Biochemist: The target is an Amphi-Trp domain-containing protein from Streptomyces.

Target sequence: MTQIEVRVTGGADSEEELRSLLRWLKADDDIGRGVHGVLASSEPARPDHLGVLLDLISLGVSGGLSAAQLSLAIDQWRAGRRGARRVTLRRDGWEIEVDGADARTVREIAELLREHTDEEQGDAGGPA

Starting nanobody: EVQLLESGGGEVQPGGSLRLSCAASGFSISGYYMSWYRQAPGKQREWVSTIRLYDPTEYAESVKGRFTISRDNAKNTLYLQMSSLRAEDTAVYYCAARRVVRIGGVLISRLGEDYWGQGTLVTVKP

Predicted starting complex, target first:
Amino acid sequence: MTQIEVRVTGGADSEEELRSLLRWLKADDDIGRGVHGVLASSEPARPDHLGVLLDLISLGVSGGLSAAQLSLAIDQWRAGRRGARRVTLRRDGWEIEVDGADARTVREIAELLREHTDEEQGDAGGPA
Amino acid sequence: EVQLLESGGGEVQPGGSLRLSCAASGFSISGYYMSWYRQAPGKQREWVSTIRLYDPTEYAESVKGRFTISRDNAKNTLYLQMSSLRAEDTAVYYCAARRVVRIGGVLISRLGEDYWGQGTLVTVKP
């Protein structure tokens, strides 16, 4: 089980956008059974507010589901929205910014993620 | 070997302007998200501005309208034009780079800055 943080910017109501996206992912025939998500907050409760600002989806993903499949489903959701959306996925120190994936891109992403996994510890410029 | 070297810091009066530069060596900035951070004495380092690969530039709310980030890929140099400076802008300013790989319609990066500069001090007199 892998946890992924999903964020959306560009919409008028961040929480509505996140709920819409989560419903979309759960309803997807290919990935819906492999995801479990809840809306969450990236910041602690604020002393001057009674509620918590929900600004991300904490998405649990089964081990068989690739980031490329998820990125494609998200791009399909983006295509149905009016106006530009920027969706980012964060997992285990990595970030993917989704802004135009297609079927060719899905295969290419899967291949690159396998290469990045092999090179993850060999990145010469990482912080000490 | 990678290096980011900031310059252009100094002392300035309130309302004044400075232009910071960050010269990169050992890599090409064209494949990186480039950022400025700052750290005032006794405070945590805070993000100031980022220029992504294609657009847009992004700014911390406290500097919007006063600071402009830009890059010159041919000179391998990142810039921060600061204007309408205030006392609270006094800090050591750091250049940082985060590598990004483009695949189709997505951009992939490792969270955290891959490279940091040594910093340049900006002092705005009260």

Structural biologist: Every structure and binding outcome here is a prediction, not a measurement.

Biochemist: Numbering each chain sequentially, what does Ser109→Tyr/Asp114→Leu do in the binder's CDR3?

Structural biologist: The variant ranks far lower than the start. Binder Ser109 normally hydrogen-bonds backbone to backbone with target Glu95, while binder Asp114 has no steady contact. The variant cannot be placed reliably. Tyrosine may crowd the paired backbones, but either replacement could be responsible.

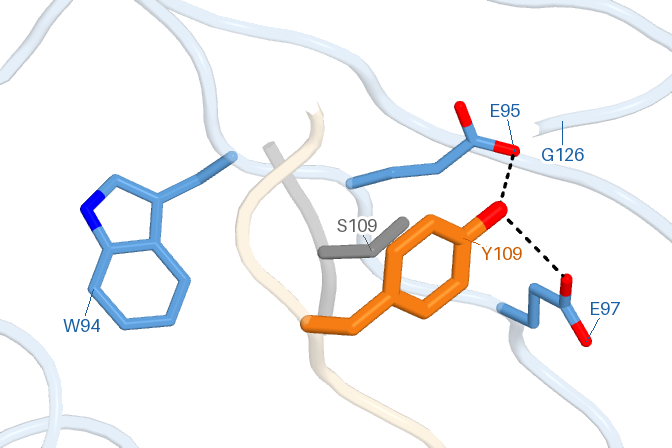
Ser109→Tyr near target Trp94, Glu95 and Glu97, with the old side chain gray, the new one orange and target residues blue. Each close-up shows one of several predicted models, with close polar atoms joined by dashes; the text follows the consensus of the predictions, so the two can differ.

Biochemist: What about Leu111→Lys, in the same loop?

Structural biologist: The modelled interface deteriorates sharply, leaving no dependable pose. Binder Leu111 rests against target Arg90, Gly93, Trp94 and Glu95, and its backbone bonds to that of Gly93. A charged side chain probably suits this close packing poorly.

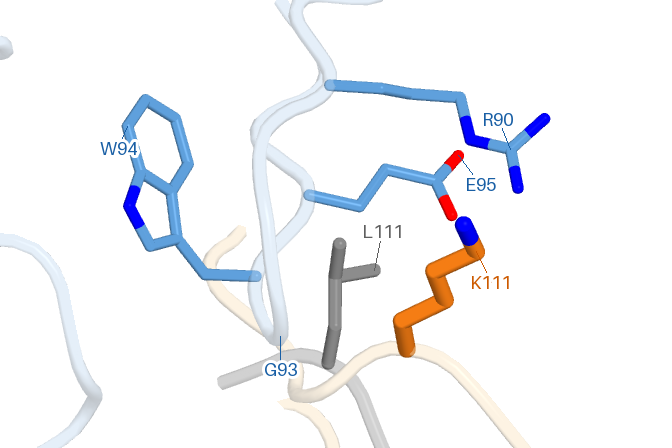
Leu111→Lys beside target Arg90, Gly93, Trp94 and Glu95.

Biochemist: And Gly105→Asn/Glu113→Ala, also in CDR3?

Structural biologist: It ranks about the same and is not kept. Binder Gly105 makes backbone hydrogen bonds with target Asp99 and Gly100. Asparagine instead bonds to the Gly100 backbone and touches target Ala101, apparently an even trade. Binder position 113 has no lasting contact either way.

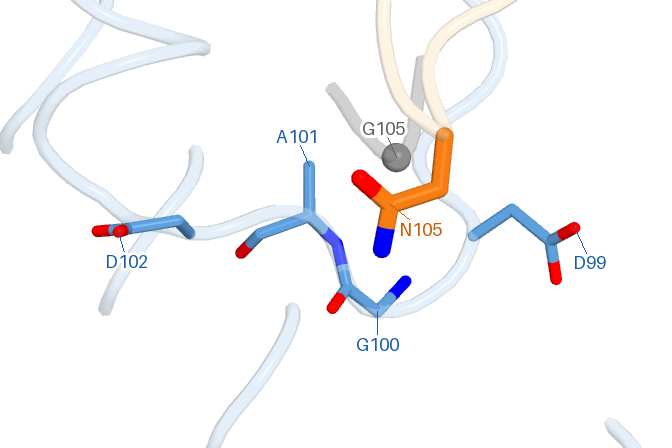
Gly105→Asn beside target Asp99, Gly100, Ala101 and Asp102.

Biochemist: How does Arg99→Lys/Ser109→Phe fare?

Structural biologist: It ranks far lower, and its placement is uncertain. Binder Arg99, in CDR3, has no steady partner, and lysine preserves its charge. I therefore suspect the ring at 109, where the binder pairs with target Glu95, although neither aromatic replacement there appears alone.

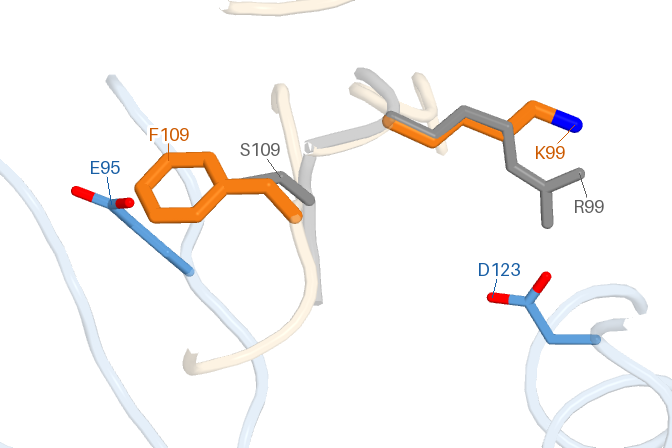
Arg99→Lys/Ser109→Phe laid onto the earlier pose, with target Glu95 and Asp123.

Biochemist: What happens with Leu107→Arg/Ile108→Thr?

Structural biologist: The modelled interface deteriorates greatly. In CDR3, Leu107 lies against target Glu97 and pairs with its backbone, while binder Ile108 contacts target Trp94. Both replacements add polarity and might weaken that packing, but there is no trustworthy pose to tell their effects apart.

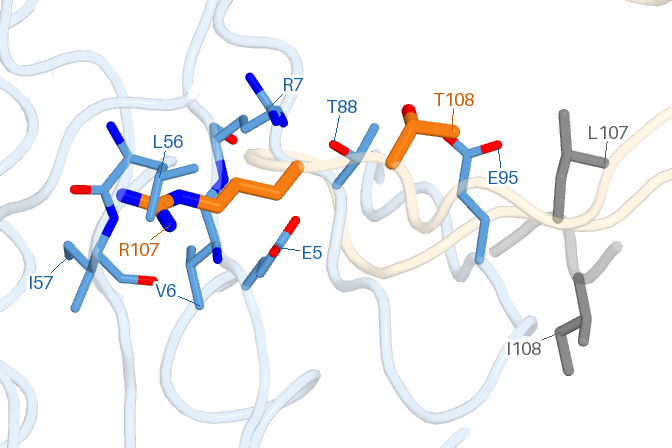
Leu107→Arg/Ile108→Thr overlaid on the earlier pose, with target residues including Arg7, Thr88 and Glu95.

Biochemist: How about Leu111→Trp?

Structural biologist: This ranks lower, though the drop is smaller than with lysine. No reliable arrangement replaces leucine's fit against target Arg90 and Gly93 through Glu95. Tryptophan retains a nonpolar surface but may be too bulky.

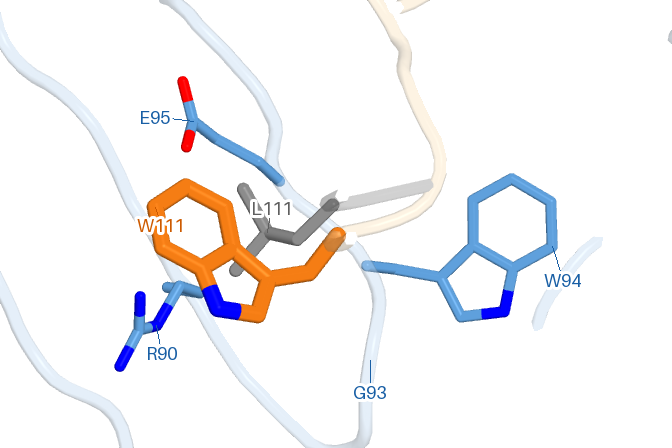
Leu111→Trp with target Arg90, Gly93, Trp94 and Glu95.

Biochemist: What comes of Val101→Ile/Asp114→Glu?

Structural biologist: The ranking is essentially unchanged, so the start remains the best design so far. Neither CDR3 position engages the target steadily before or after these conservative replacements. Binder Val106 loses its contact with target Ile96 at no evident cost.

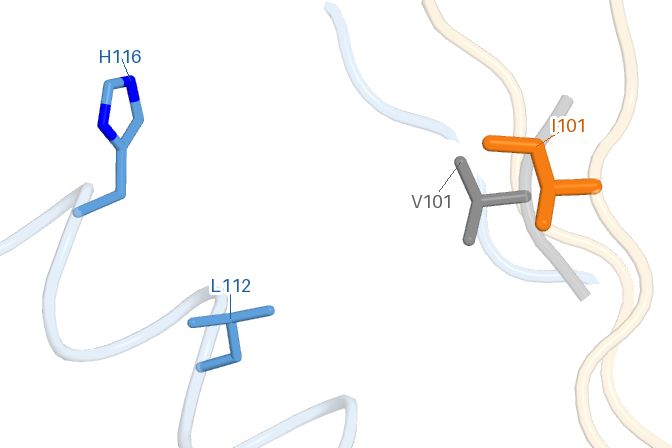
Val101→Ile with target Leu112 and His116.

Biochemist: And Ile108→Tyr/Arg110→Ser?

Structural biologist: That variant ranks far lower and has no convincing pose. Binder Ile108 and Arg110 both lean on target Trp94. Enlarging one and shortening the other could spoil the fit around that ring, though their contributions cannot be separated.

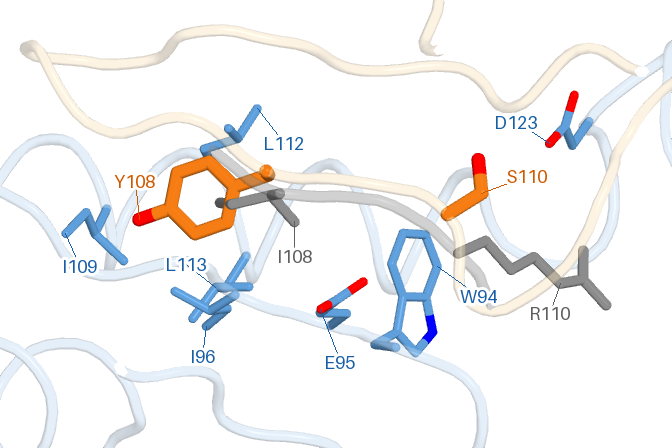
Ile108→Tyr/Arg110→Ser on the earlier pose, with target residues including Trp94, Ile96, Ile109 and Leu112.

Biochemist: What does Leu111→Arg do?

Structural biologist: The modelled interface deteriorates severely, and the new contacts are uncertain. Arginine puts positive charge where leucine meets target Arg90. As with lysine, nearby target Glu95 does not appear to compensate.

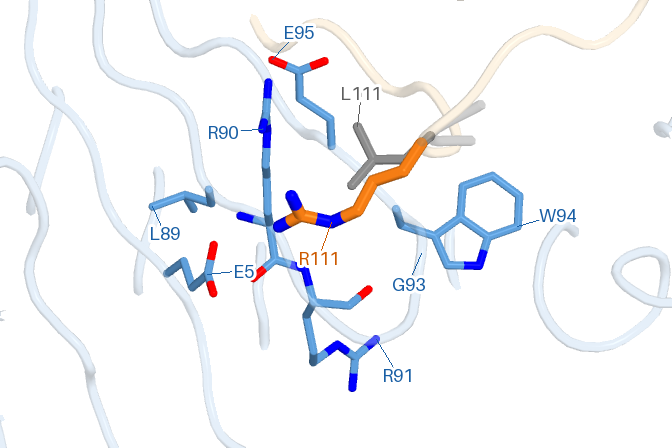
Leu111→Arg on the earlier pose, near target Arg90, Arg91, Trp94 and Glu95.

Biochemist: And Leu111→Pro?

Structural biologist: It also ranks far lower, without a settled placement. Proline lacks a backbone amide hydrogen and restricts the chain's shape, so it may disrupt both the bond to target Gly93 and the packing that leucine provides.

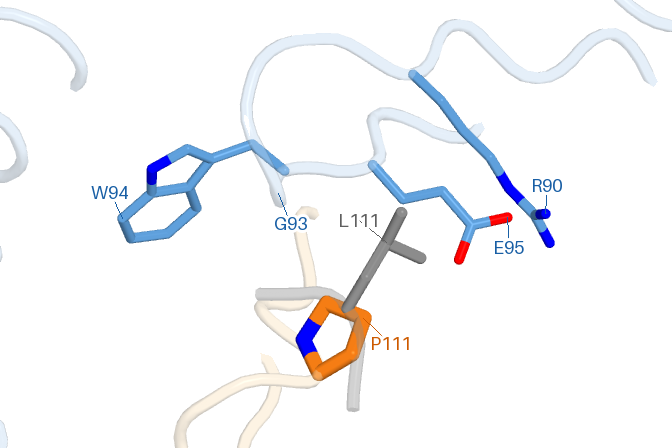
Leu111→Pro on the earlier pose, beside target Arg90, Gly93, Trp94 and Glu95.

Biochemist: Where does Arg99→His/Leu111→His rank?

Structural biologist: Far lower than the start, with no credible pose. Since binder Arg99 has no steady contact, losing leucine's fit around target Gly93 is the likelier cause, consistent with the single replacements at 111.

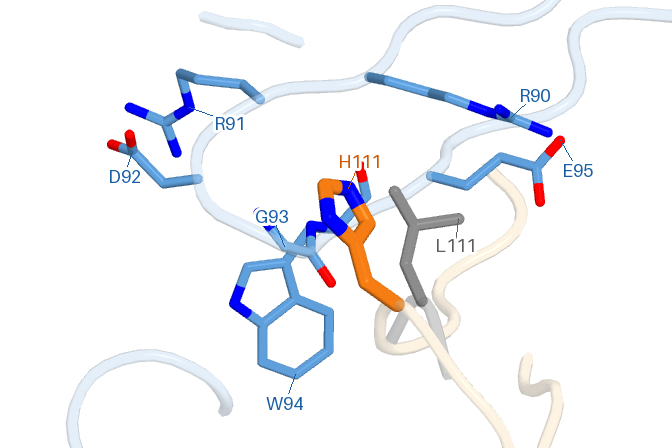
Leu111→His on the earlier pose, with target Arg90 through Glu95.

Biochemist: What about Glu113→Phe?

Structural biologist: The modelled interface holds level, and the replacement is not carried forward. Neither side chain has a stable target partner, which probably explains why such different chemistry matters so little.

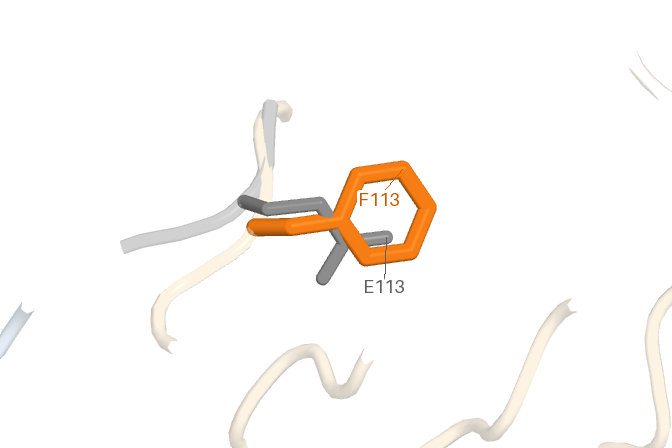
Glu113→Phe, with no target residue close enough to draw.

Biochemist: How does Gly105→Ser fare?

Structural biologist: It ranks higher and becomes the best design so far. Glycine's backbone bonds to target Asp99 and Gly100 give way to serine's hydrogen bonds with target Asp102, in a loop, and Thr105, in a helix. The pose also shifts: in CDR2, the backbones of Tyr54 and Pro56 bond to target Arg86, and binder Glu58 bonds to target Thr9. A small hydroxyl side chain may fit this polar spot better than asparagine, although the gain could partly come through the shift.

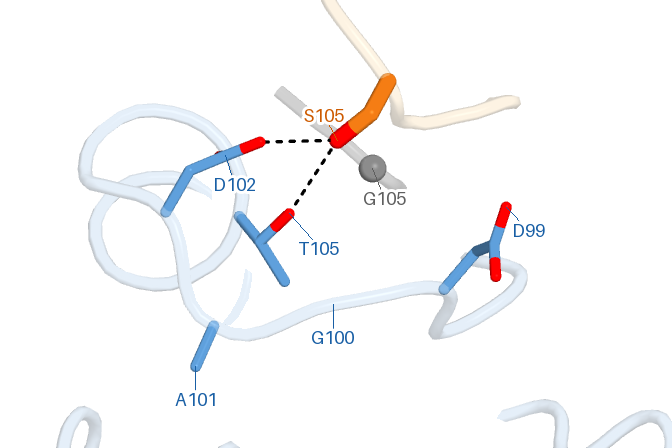
Gly105→Ser among target Asp99, Gly100, Asp102 and Thr105.

Biochemist: On that background, what does Val106→Ala/Leu107→Arg do?

Structural biologist: The modelled interface improves, and both replacements are kept. Binder Val106 contacts target Ile96, Thr105 and Glu108, whereas the smaller alanine sits against Thr105 and bonds to it through its backbone. Binder Arg107 preserves the packing and backbone pairing with target Glu97 and adds a salt bridge to it, despite approaching the like-charged target Arg86.

Elsewhere, binder Asp55 forms a salt bridge with target Arg86, binder Ile103 meets target Arg104, and binder Ser105 pairs with the backbone of target Asp99. Binder Tyr54 and Pro56 lose their bonds to Arg86, and Pro56 leaves target Thr9. Neither replacement earns sole credit, but arginine's acceptance here points toward threonine as the problem in Leu107→Arg/Ile108→Thr.

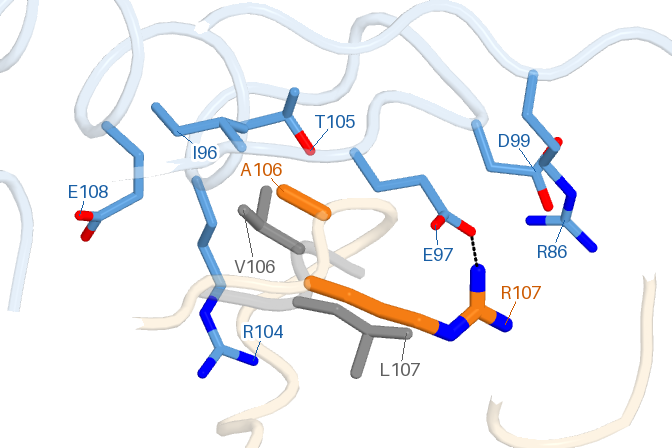
Val106→Ala/Leu107→Arg with target Arg86, Ile96, Glu97, Thr105 and Glu108.

Biochemist: What about Pro56→Gln/Ile108→His?

Structural biologist: This ranks far lower than the best design so far and cannot be positioned with confidence. Binder Pro56 only grazes target Gly10 and Arg86, while binder Ile108 nestles against target Trp94, Ile96 and Glu108. A polar ring may suit that largely nonpolar patch poorly, though losing proline's rigidity in CDR2 could also matter.

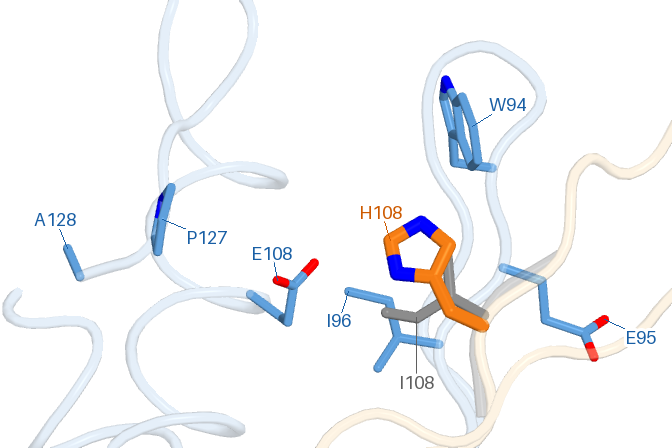
Ile108→His near target Trp94, Ile96 and Glu108.

Biochemist: And Arg107→Tyr/Ile108→Val?

Structural biologist: The variant ranks higher and is carried forward. Binder Tyr107 keeps the backbone pairing and packing with target Glu97, giving up both the salt bridge and the possible repulsion from target Arg86. Binder Val108 still touches target Trp94 and Glu108, but no longer Ile96. In CDR2, Pro56 now rests on target Thr9 and Gly10, and binder Glu58 also meets Thr9. Charge relief or a smaller side chain at 108 might let the binder settle better, but neither is isolated.

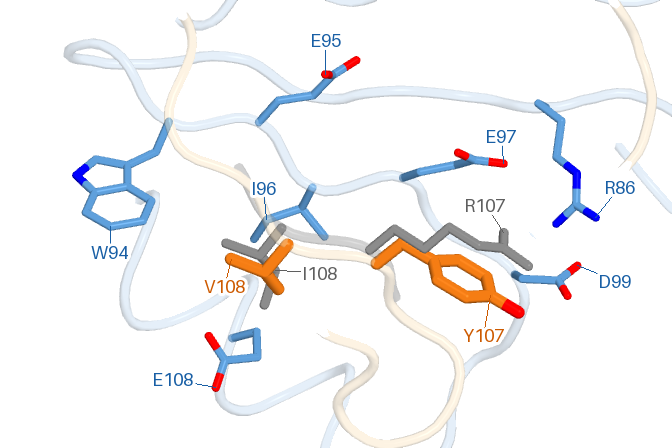
Arg107→Tyr/Ile108→Val with target Arg86, Trp94, Ile96, Glu97 and Glu108.

Biochemist: Which design is best overall?

Structural biologist: That one, which differs from the start by Gly105→Ser/Val106→Ala/Leu107→Tyr/Ile108→Val. It ranks far higher than the start, and its interface is confidently predicted.

Final sequence: EVQLLESGGGEVQPGGSLRLSCAASGFSISGYYMSWYRQAPGKQREWVSTIRLYDPTEYAESVKGRFTISRDNAKNTLYLQMSSLRAEDTAVYYCAARRVVRIGSAYVSRLGEDYWGQGTLVTVKP

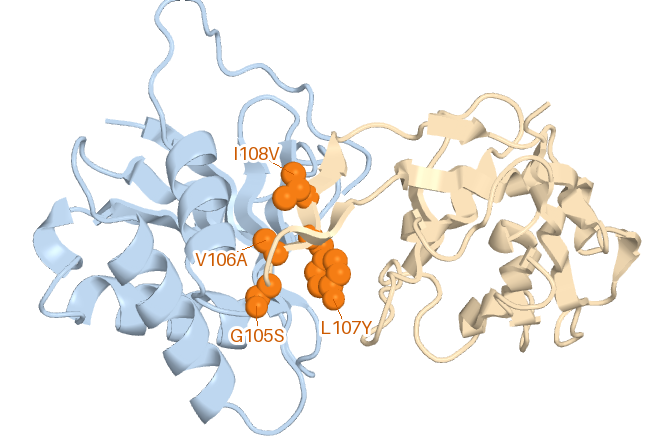
The final complex, with the target pale blue, the binder pale orange and side chains that differ from the start as orange spheres.

Biochemist: So what does this target want from a binder?

Structural biologist: The predictions favor a CDR3 that runs along the target's strand, with binder positions 105, 107, 109 and 111 bonding backbone to backbone with target Asp99, Glu97, Glu95 and Gly93. Binder Tyr33, Arg52 and Arg98 supply polar and positive partners for those glutamates, though no variant tests them, and CDR2 adds packing around target Thr9.

On the binder, they favor a small hydrogen-bonding serine at 105 and a nonpolar leucine at 111. Paired replacements also support a small residue at 106, a side chain such as tyrosine at 107 to lie against target Glu97, and a compact aliphatic residue at 108 against target Trp94.

They disfavor positive charge, proline or a bulky ring at 111. Less certainly, they argue against aromatics at 109, polar or aromatic residues at 108, and shortening Arg110. The replacements at binder 101 and 113, which lack steady target contacts, bring no predicted gain.